Designing a minibinder against a Novosphingobium phage tail tube protein

Our target is a phage tail tube protein from Novosphingobium, possibly a single domain of it: MATDAIIGMGAAVSLDNASGTLTLLGEPITITLPNPQVADVEATHFGSPNRRREYIAGLIEDGEVTFGFNYVPGGPVDVLIMAAIEDGEARTMQVDIPRKGTTPYRFTFEVIVKGWEKAIPIDDRLTATLTARVTGPVTAAEVAP

Our starting binder is: QNHDGFDPLEALRRAENAESDDEVIRLFEEAHRRIKGEPGANQVPLFFMEILQRQYQREQQQQ

Predicted starting complex, target first:
């Protein structure tokens, strides 16, 4: 039985197993999200409200998230993610971000899992990268103590 | 509604420069409330999620 050996940045990511049960995937070593580009903002002439609306509208279509994990081959996480890719159905994802001196702040949203790519670095530590498309609103709140 | 002076890109910029996770969350909750229902609203919380994690990492390295 693979033991969870996740040494993360403190965040915790969970994914619904299609039966409505959130399953902990682990603590990611990386989180990558689309970022607004400050340089792109400077390259446009902001003199009207219409340009701000164009940027906001452009953001709605780039809802992808990428998480890097230490990878444990053949475990229940591996099976869950591959099943999610195969059926292509939306699943609930929950991300808890730790905070100084208090409970985590929790983001909850639905995703379609797009990828689960495994890699072996030169020093033989296994990693895997989860890529998912966000398919609805994101809610967020502090976790109650 | 966009004419009330709120600028989500400026809110993200301020959050990136925030000195504490409390400030990041305050900026997020204001931004999220003010753009809820607008086109593009889904991505603002995702950007704040990344910013909040980076703030945590920064604080861990200062200890």
């Amino acid at each position: 039985m693979a033991t969870d050996a996740i040494i993360g940045m403190g965040a915790a990511v969970s994914l619904d197993n299609a039966s409505g049960t959130l399953t902990l995937l682990g603590e990611p070593i990386t989180i990558t999200l689309p970022n607004p580009q400050v340089a792109d903002v400077e390259a446009t002439h902001f003199g009207s409200p219409n340009r701000r609306r164009e940027y906001i509208a452009g953001l709605i279509e780039d809802g992808e998230v990428t998480f890097g994990f230490n990878y444990v081959p053949g475990g229940p996480v591996d099976v869950l993610i591959m099943a999610a890719i195969e059926d292509g159905e939306a699943r609930t994802m929950q991300v808890d971000i730790p905070r100084k001196g208090t409970t985590p702040y929790r983001f909850t949203f639905e995703v379609i899992v797009k990828g689960w790519e495994k890699a072996i670095p030169i020093d033989d530590r296994l990693t895997a990268t989860l890529t998912a498309r966000v398919t609805g609103p994101v809610t967020a709140a502090e976790v109650a103590p | 509604q966009n004419h009330d002076g709120f600028d989500p890109l400026e809110a993200l910029r301020r959050a990136e420069n925030a000195e504490s996770d409390d400030e990041v969350i305050r900026l997020f909750e204001e931004a999220h409330r003010r753009i809820k229902g607008e086109p593009g609203a889904n991505q603002v919380p995702l950007f704040f999620m990344e910013i909040l994690q980076r703030q945590y990492q920064r604080e861990q390295q200062q200890q």

Every structure and effect we discuss comes from comparing computed models, and none has been measured.

1. In this mutant, Leu9→Glu + Phe28→Tyr renders the binder stickier toward the target, by prediction. Position 9, in the first helix, moves from target Val41 to Val38. In the second helix, the new tyrosine still lies against target Tyr105 and Ala140 but leaves Phe107. These contacts don't explain the gain, and we can't divide it between the replacements. We carry both forward as the parent sequence.

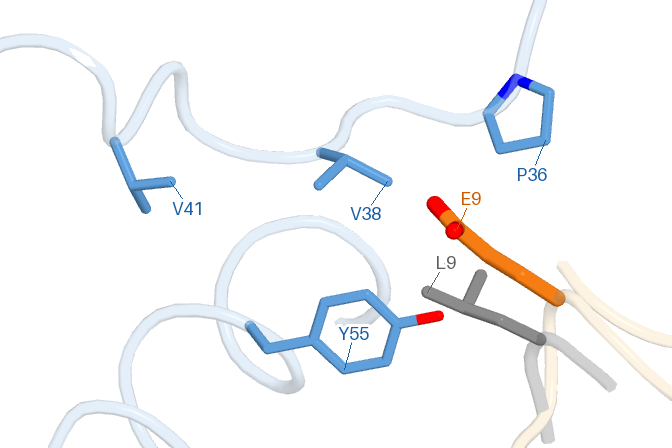
Leu9→Glu near target Val38 and Val41, with the old side chain in gray, the new one in orange and target residues in blue. Each close-up shows one of several predicted models, with close polar atoms joined by dashes; the text counts only contacts that most of the models share.

2. Predicted consequence of Tyr28→Glu + Phe47→Met + Glu50→Arg + Gln53→Leu: greatly weakened binding. In the parent, Tyr28 meets target Tyr105 and Ala140, while the other three, on the third helix, line the target's Ile31 to Leu33 stretch. The mutant has no reliable placement, so we can't single out a cause, and we keep the parent.

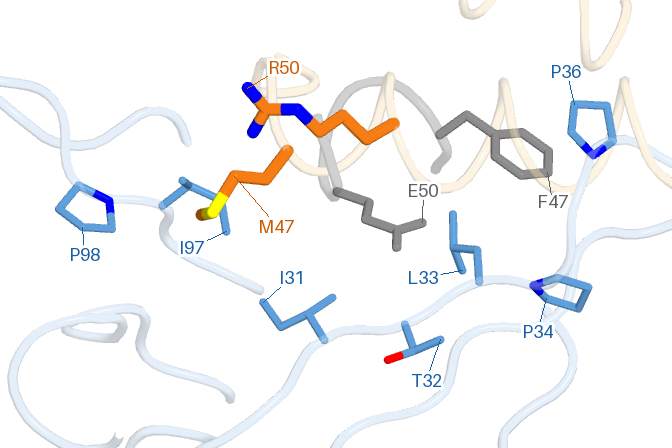
Phe47→Met and Glu50→Arg, overlaid on the parent's pose beside target Ile31, Thr32 and Leu33.

3. Predicted affinity for the Glu50→Val + Gln57→Asn mutant goes down sharply. The binder's Glu50 rests on target Thr32 in the parent, and its Gln57 has no regular partner. With no dependable model of the new complex, we can't tell what either replacement does, and we set the pair aside.

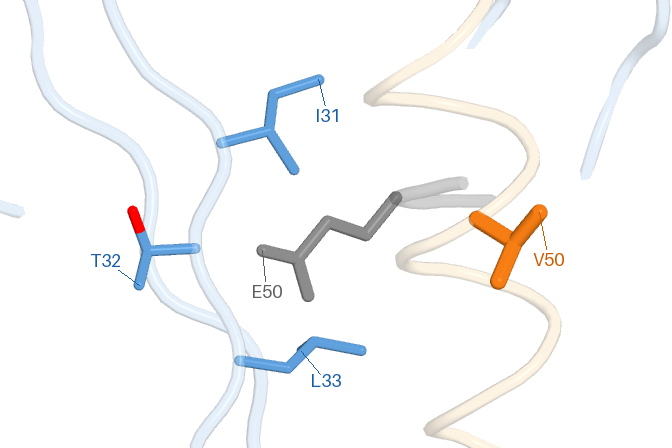
Glu50→Val, overlaid on the parent's pose near target Ile31, Thr32 and Leu33.

4. What is modeled in this case is Gln57→Asn alone, and it appears to impair binding, though less than the pair. Neither side chain holds a steady contact. Elsewhere, binder Glu50 leaves target Thr32, and binder Tyr56 picks up target Arg99. Asparagine is a poorer helix former than glutamine, which may account for the loss. The parent stays.

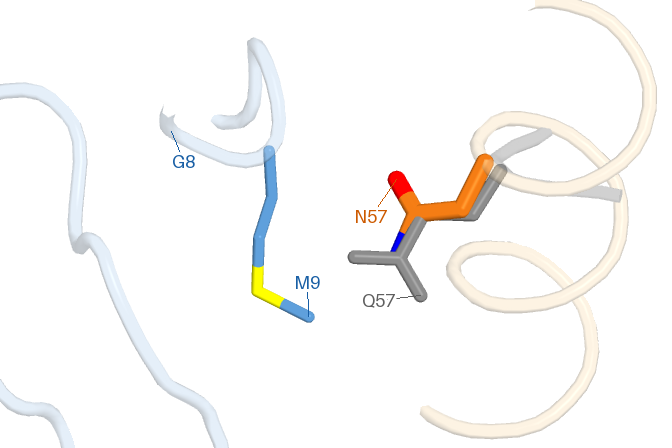
Gln57→Asn near target Gly8 and Met9.

5. Here, Gln1→Glu + Gly5→Phe + Ile25→Lys + Glu29→Gln renders the modeled binder far less sticky. The first two positions lie in a loop with little target contact. On the parent's second helix, however, Ile25 leans on target Arg99 and Tyr105, and Glu29 hydrogen-bonds to that tyrosine. A lysine beside the arginine could be repelled, but the mutant finds no convincing position, so that remains a guess. We discard it.

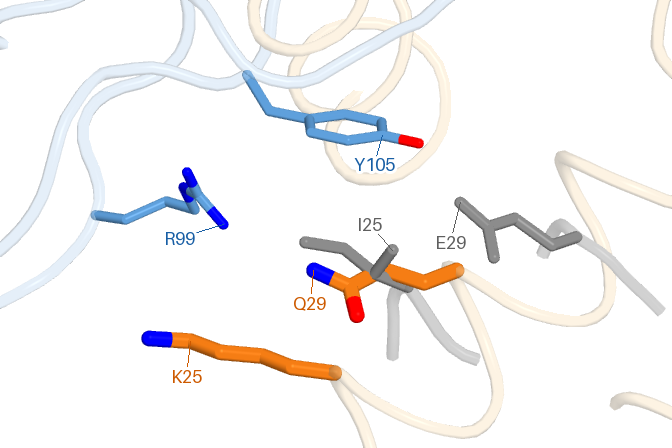
Ile25→Lys and Glu29→Gln, overlaid on the parent's pose by target Arg99 and Tyr105.

6. Predicted consequence of Asp21→Gln + Ile35→Leu + Glu50→Val + Arg54→Lys: strengthened binding. The longer Gln21, on the second helix, stays against target Arg99 and adds a hydrogen bond to the backbone of target Pro98. Position 50 moves from target Thr32 to Leu33, a sensible nonpolar partner for valine. Positions 35 and 54 make no lasting contact before or after, and binder Asn42 loses its bond to target Gly136. We can't credit any one replacement, but Val50, part of mutant 3, is evidently acceptable in this company. All four enter the parent sequence.

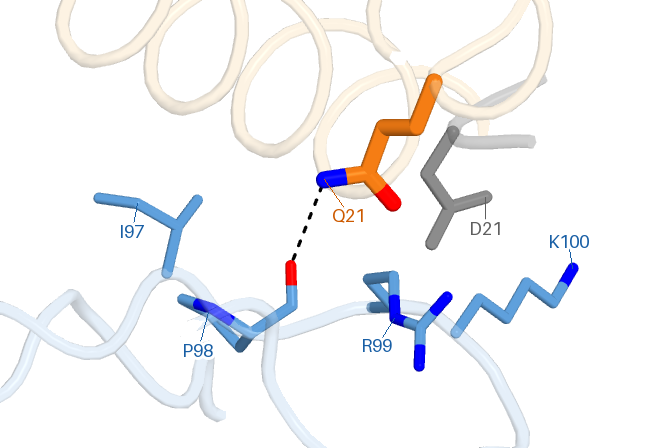
Asp21→Gln beside target Pro98, Arg99 and Lys100.

7. Predicted affinity for the Pro45→Ala mutant goes up. Both residues, early in the third helix, sit against target Val138. The difference shows nearby, where binder Asn42 now touches target Val134 and hydrogen-bonds to the backbones of Gly136 and Val138, although binder Gln53 leaves target Ile31. Proline's ring constrains the chain, so a small, helix-friendly alanine may let this end settle against the target loop. This is our new parent.

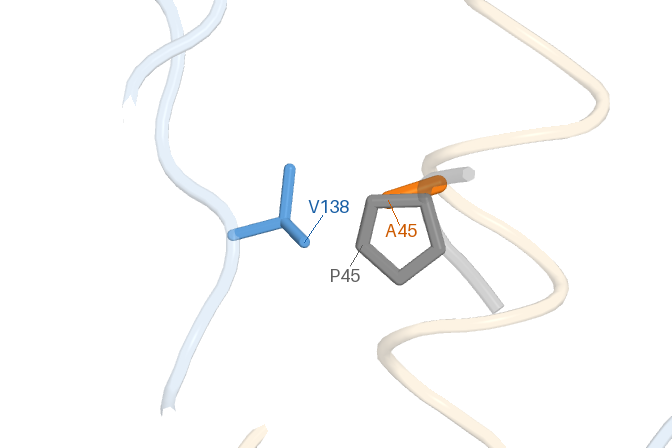
Pro45→Ala next to target Val138.

8. What is modeled next is Ile25→Tyr + Phe47→Trp, and it appears to impair binding severely. The old residues touch target Tyr105 and Leu33, respectively, while neither larger ring finds a steady partner. The binder shifts, and its Tyr28 and Glu29 also lose target Tyr105. Extra bulk at either site may be responsible. We keep the parent.

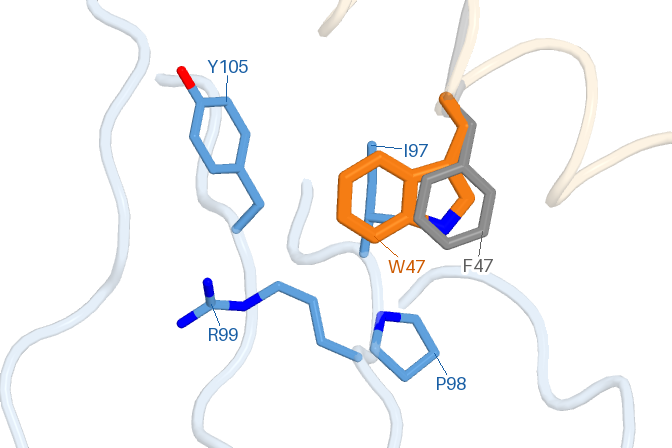
Phe47→Trp, with the old binder overlaid on the new pose and target Ile97, Pro98, Arg99 and Tyr105 drawn.

9. In the model, Ala45→Val + Leu52→Lys renders the binder much less sticky, with no trustworthy docked arrangement. The parent's Leu52, midway along the third helix, nestles among target Ile97, Tyr105 and Phe107. Burying a charge there is probably costly, though a branched valine against target Val138 could also contribute. Neither replacement is kept.

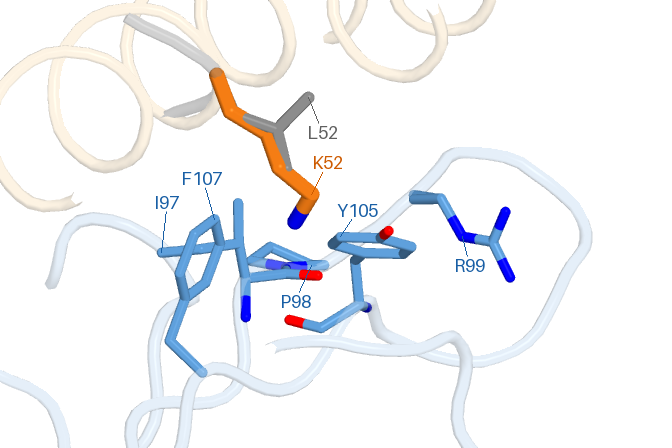
Leu52→Lys, overlaid on the parent's pose among target Ile97, Tyr105 and Phe107.

10. Predicted consequence of Phe47→Ile: preserved binding. Isoleucine touches target Leu33 just as phenylalanine does, suggesting that this contact needs no aromatic ring. With no clear gain, we retain Phe47.

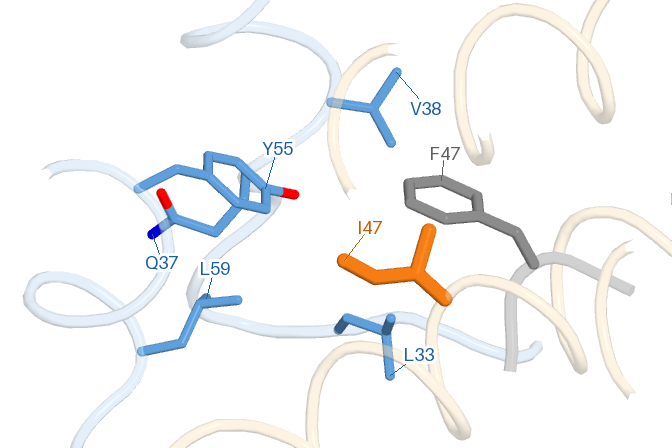
Phe47→Ile near target Leu33, Tyr55 and Leu59.

11. Predicted affinity for the Gln21→Asp + Ala45→Ile + Leu46→Asn + Gln57→Trp mutant goes down steeply. The parent's Leu46 fills a largely nonpolar site formed by target Leu33, Gly63, Phe109 and Val134. Asparagine gives these up for target Val65 and a backbone bond to Glu64. Binder Asp21 loses the bond to target Pro98, and binder Asn42 the one to Val138. Our Ile45 does reach target Phe107, and our Trp57 bonds to the backbone of target Ile7, but new contacts don't guarantee a better design. Losing the leucine is a plausible cause, though not an isolated one. The parent stands.

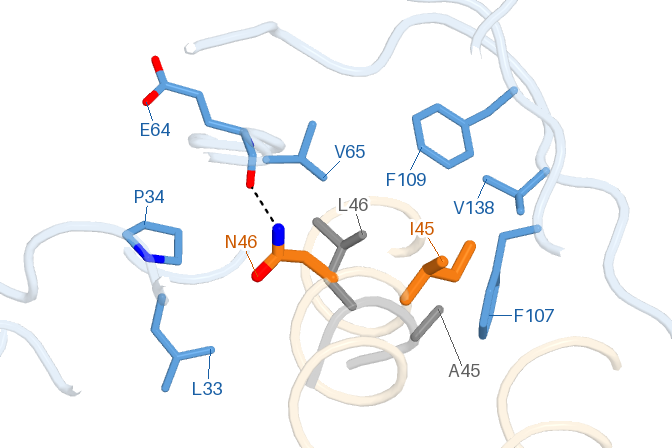
Leu46→Asn and Ala45→Ile among target Leu33, Glu64, Val65, Phe107, Phe109 and Val138.

12. What is modeled here is Phe47→Leu, and it appears to leave binding essentially unaffected. Leucine keeps the contact with target Leu33, and binder Gln57 settles against target Met9. Again a smaller nonpolar side chain seems sufficient, and the parent is unchanged.

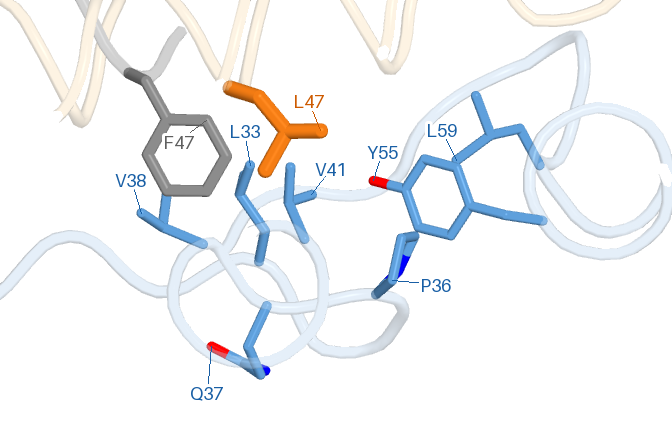
Phe47→Leu near target Leu33, Pro36 and Leu59.

13. By prediction, Tyr28→Ala + Asn42→His renders the binder no more or less sticky. Alanine gives up the tyrosine's contacts with target Tyr105, Phe107 and Ala140. Histidine keeps target Val134 but loses both of the asparagine's backbone bonds. New contacts may compensate, since binder Gln43, Leu46 and Gln57 reach target Asp62, Val138 and Met9, respectively. We stay with the parent, noting that those hydrogen bonds look dispensable and so may not fully explain mutant 7.

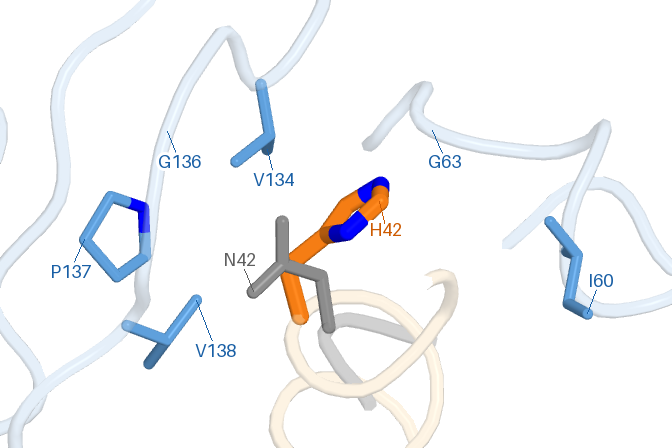
Asn42→His beside target Val134, Gly136 and Val138.

14. Predicted consequence of Tyr56→Glu: much weaker binding. Late in the third helix, the tyrosine lies across target Pro98 and Arg99. Glutamate keeps only the proline, despite a charge that might suit arginine. Binder Met49 also loses target Ile97, and binder Gln53 loses target Met9, while new contacts with target Ile31 and the Met9 backbone don't make up the difference. The broad ring probably helps seat this helix, and we keep it.

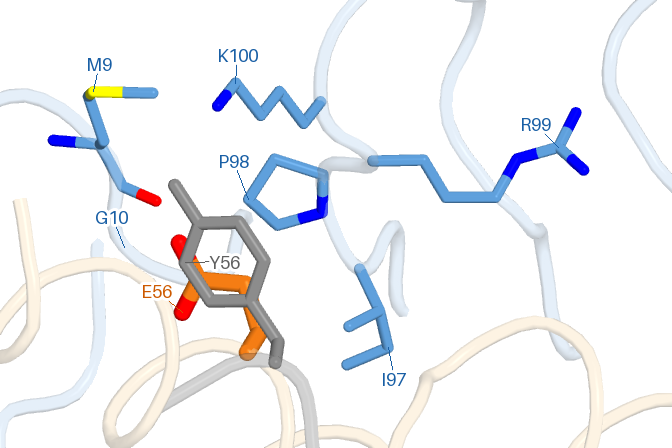
Tyr56→Glu near target Met9, Pro98 and Arg99.

15. Predicted affinity for the Tyr56→Trp mutant stays about the same. Tryptophan covers target Pro98 and Arg99 and extends to Lys100. Taken with the glutamate result, this suggests that an aromatic face matters here and the tyrosine hydroxyl does not. The parent keeps its tyrosine.

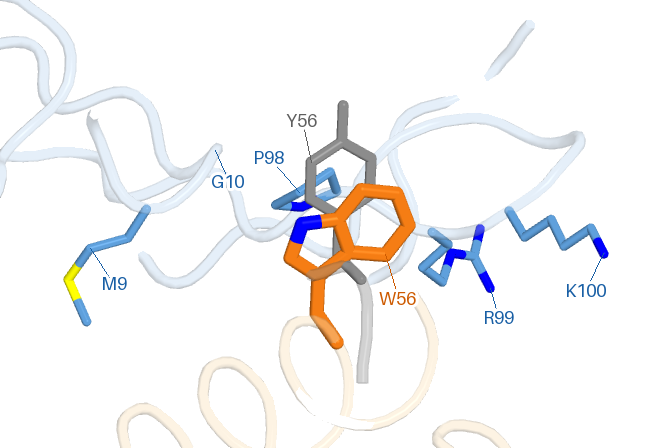
Tyr56→Trp against target Pro98, Arg99 and Lys100.

16. What is modeled now is Glu9→Leu + Glu29→Ala + Pro39→Leu + Leu46→Ala, and it appears to impair binding greatly. Alanine at 46 only grazes the site that leucine fills, and alanine at 29 cannot hydrogen-bond to target Tyr105. Binder Asn42 also lets go of target Val138. The new leucines do find partners, target Glu42 and Tyr55 for position 9 and target Ile60 for loop position 39. As in mutant 11, we suspect the loss of Leu46 without isolating it, and the parent remains.

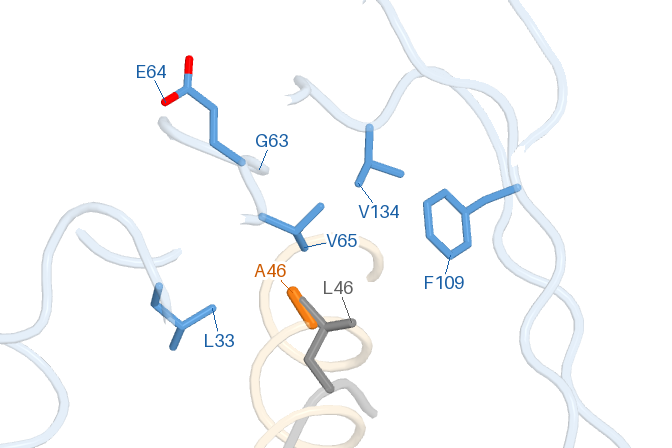
Leu46→Ala among target Leu33, Gly63, Val65, Phe109 and Val134.

17. In this mutant, Phe47→His renders the modeled binder neither more nor less sticky. Even this more polar ring maintains the contact with target Leu33, so the position seems fairly permissive. We leave phenylalanine in place.

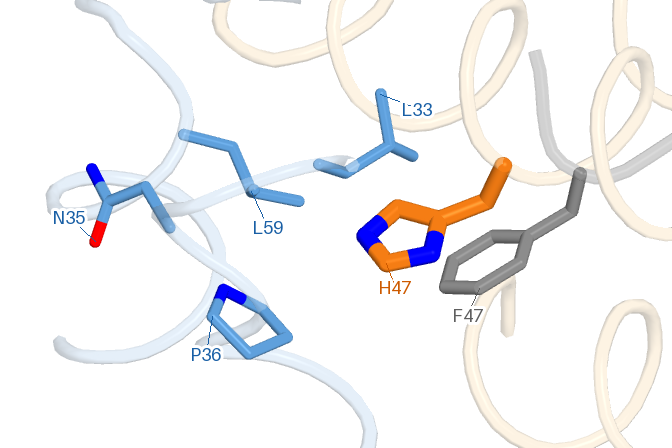
Phe47→His near target Leu33, Asn35 and Pro36.

The best design overall is mutant 7, which carries Leu9→Glu, Asp21→Gln, Phe28→Tyr, Ile35→Leu, Pro45→Ala, Glu50→Val and Arg54→Lys. It is predicted to bind far better than the starting design, with a confidently modeled interface.

Its sequence is: QNHDGFDPEEALRRAENAESQDEVIRLYEEAHRRLKGEPGANQVALFFMVILQKQYQREQQQQ

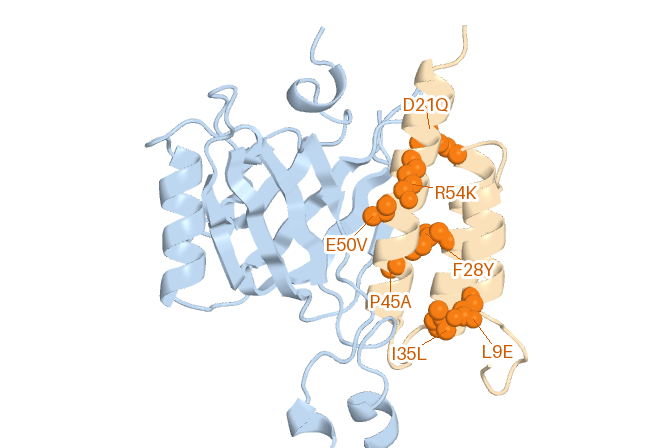
The whole final complex, with the target in pale blue, the binder in pale orange and the side chains that differ from the start as orange spheres.

So what does this target want? The predictions favor a helix that lays nonpolar side chains along its hydrophobic strands. The binder's Leu46 sits by target Leu33, Phe109 and Val134, its Met49 by target Val95, Ile97 and Phe107, and its Leu52 by target Ile97, Tyr105 and Phe107. Single replacements give the clearest guidance: alanine rather than proline at binder position 45, an aromatic ring at 56 over target Pro98 and Arg99, and glutamine rather than asparagine at 57.

Around this core, the favored design uses Val50 against target Leu33, Ile25 and Glu29 against target Tyr105, and Gln21 and Gln53 to bond to the target backbone at Pro98 and Met9. Binder position 47 accepts phenylalanine, isoleucine, leucine or histidine, and Tyr28 and Asn42 can be exchanged together for alanine and histidine.

The predictions disfavor glutamate at binder position 56. Less certainly, because these replacements come only in combinations, they argue against a small or polar residue at 46, lysine at 25 or 52, branched residues at 45, and enlarging 25 and 47 together.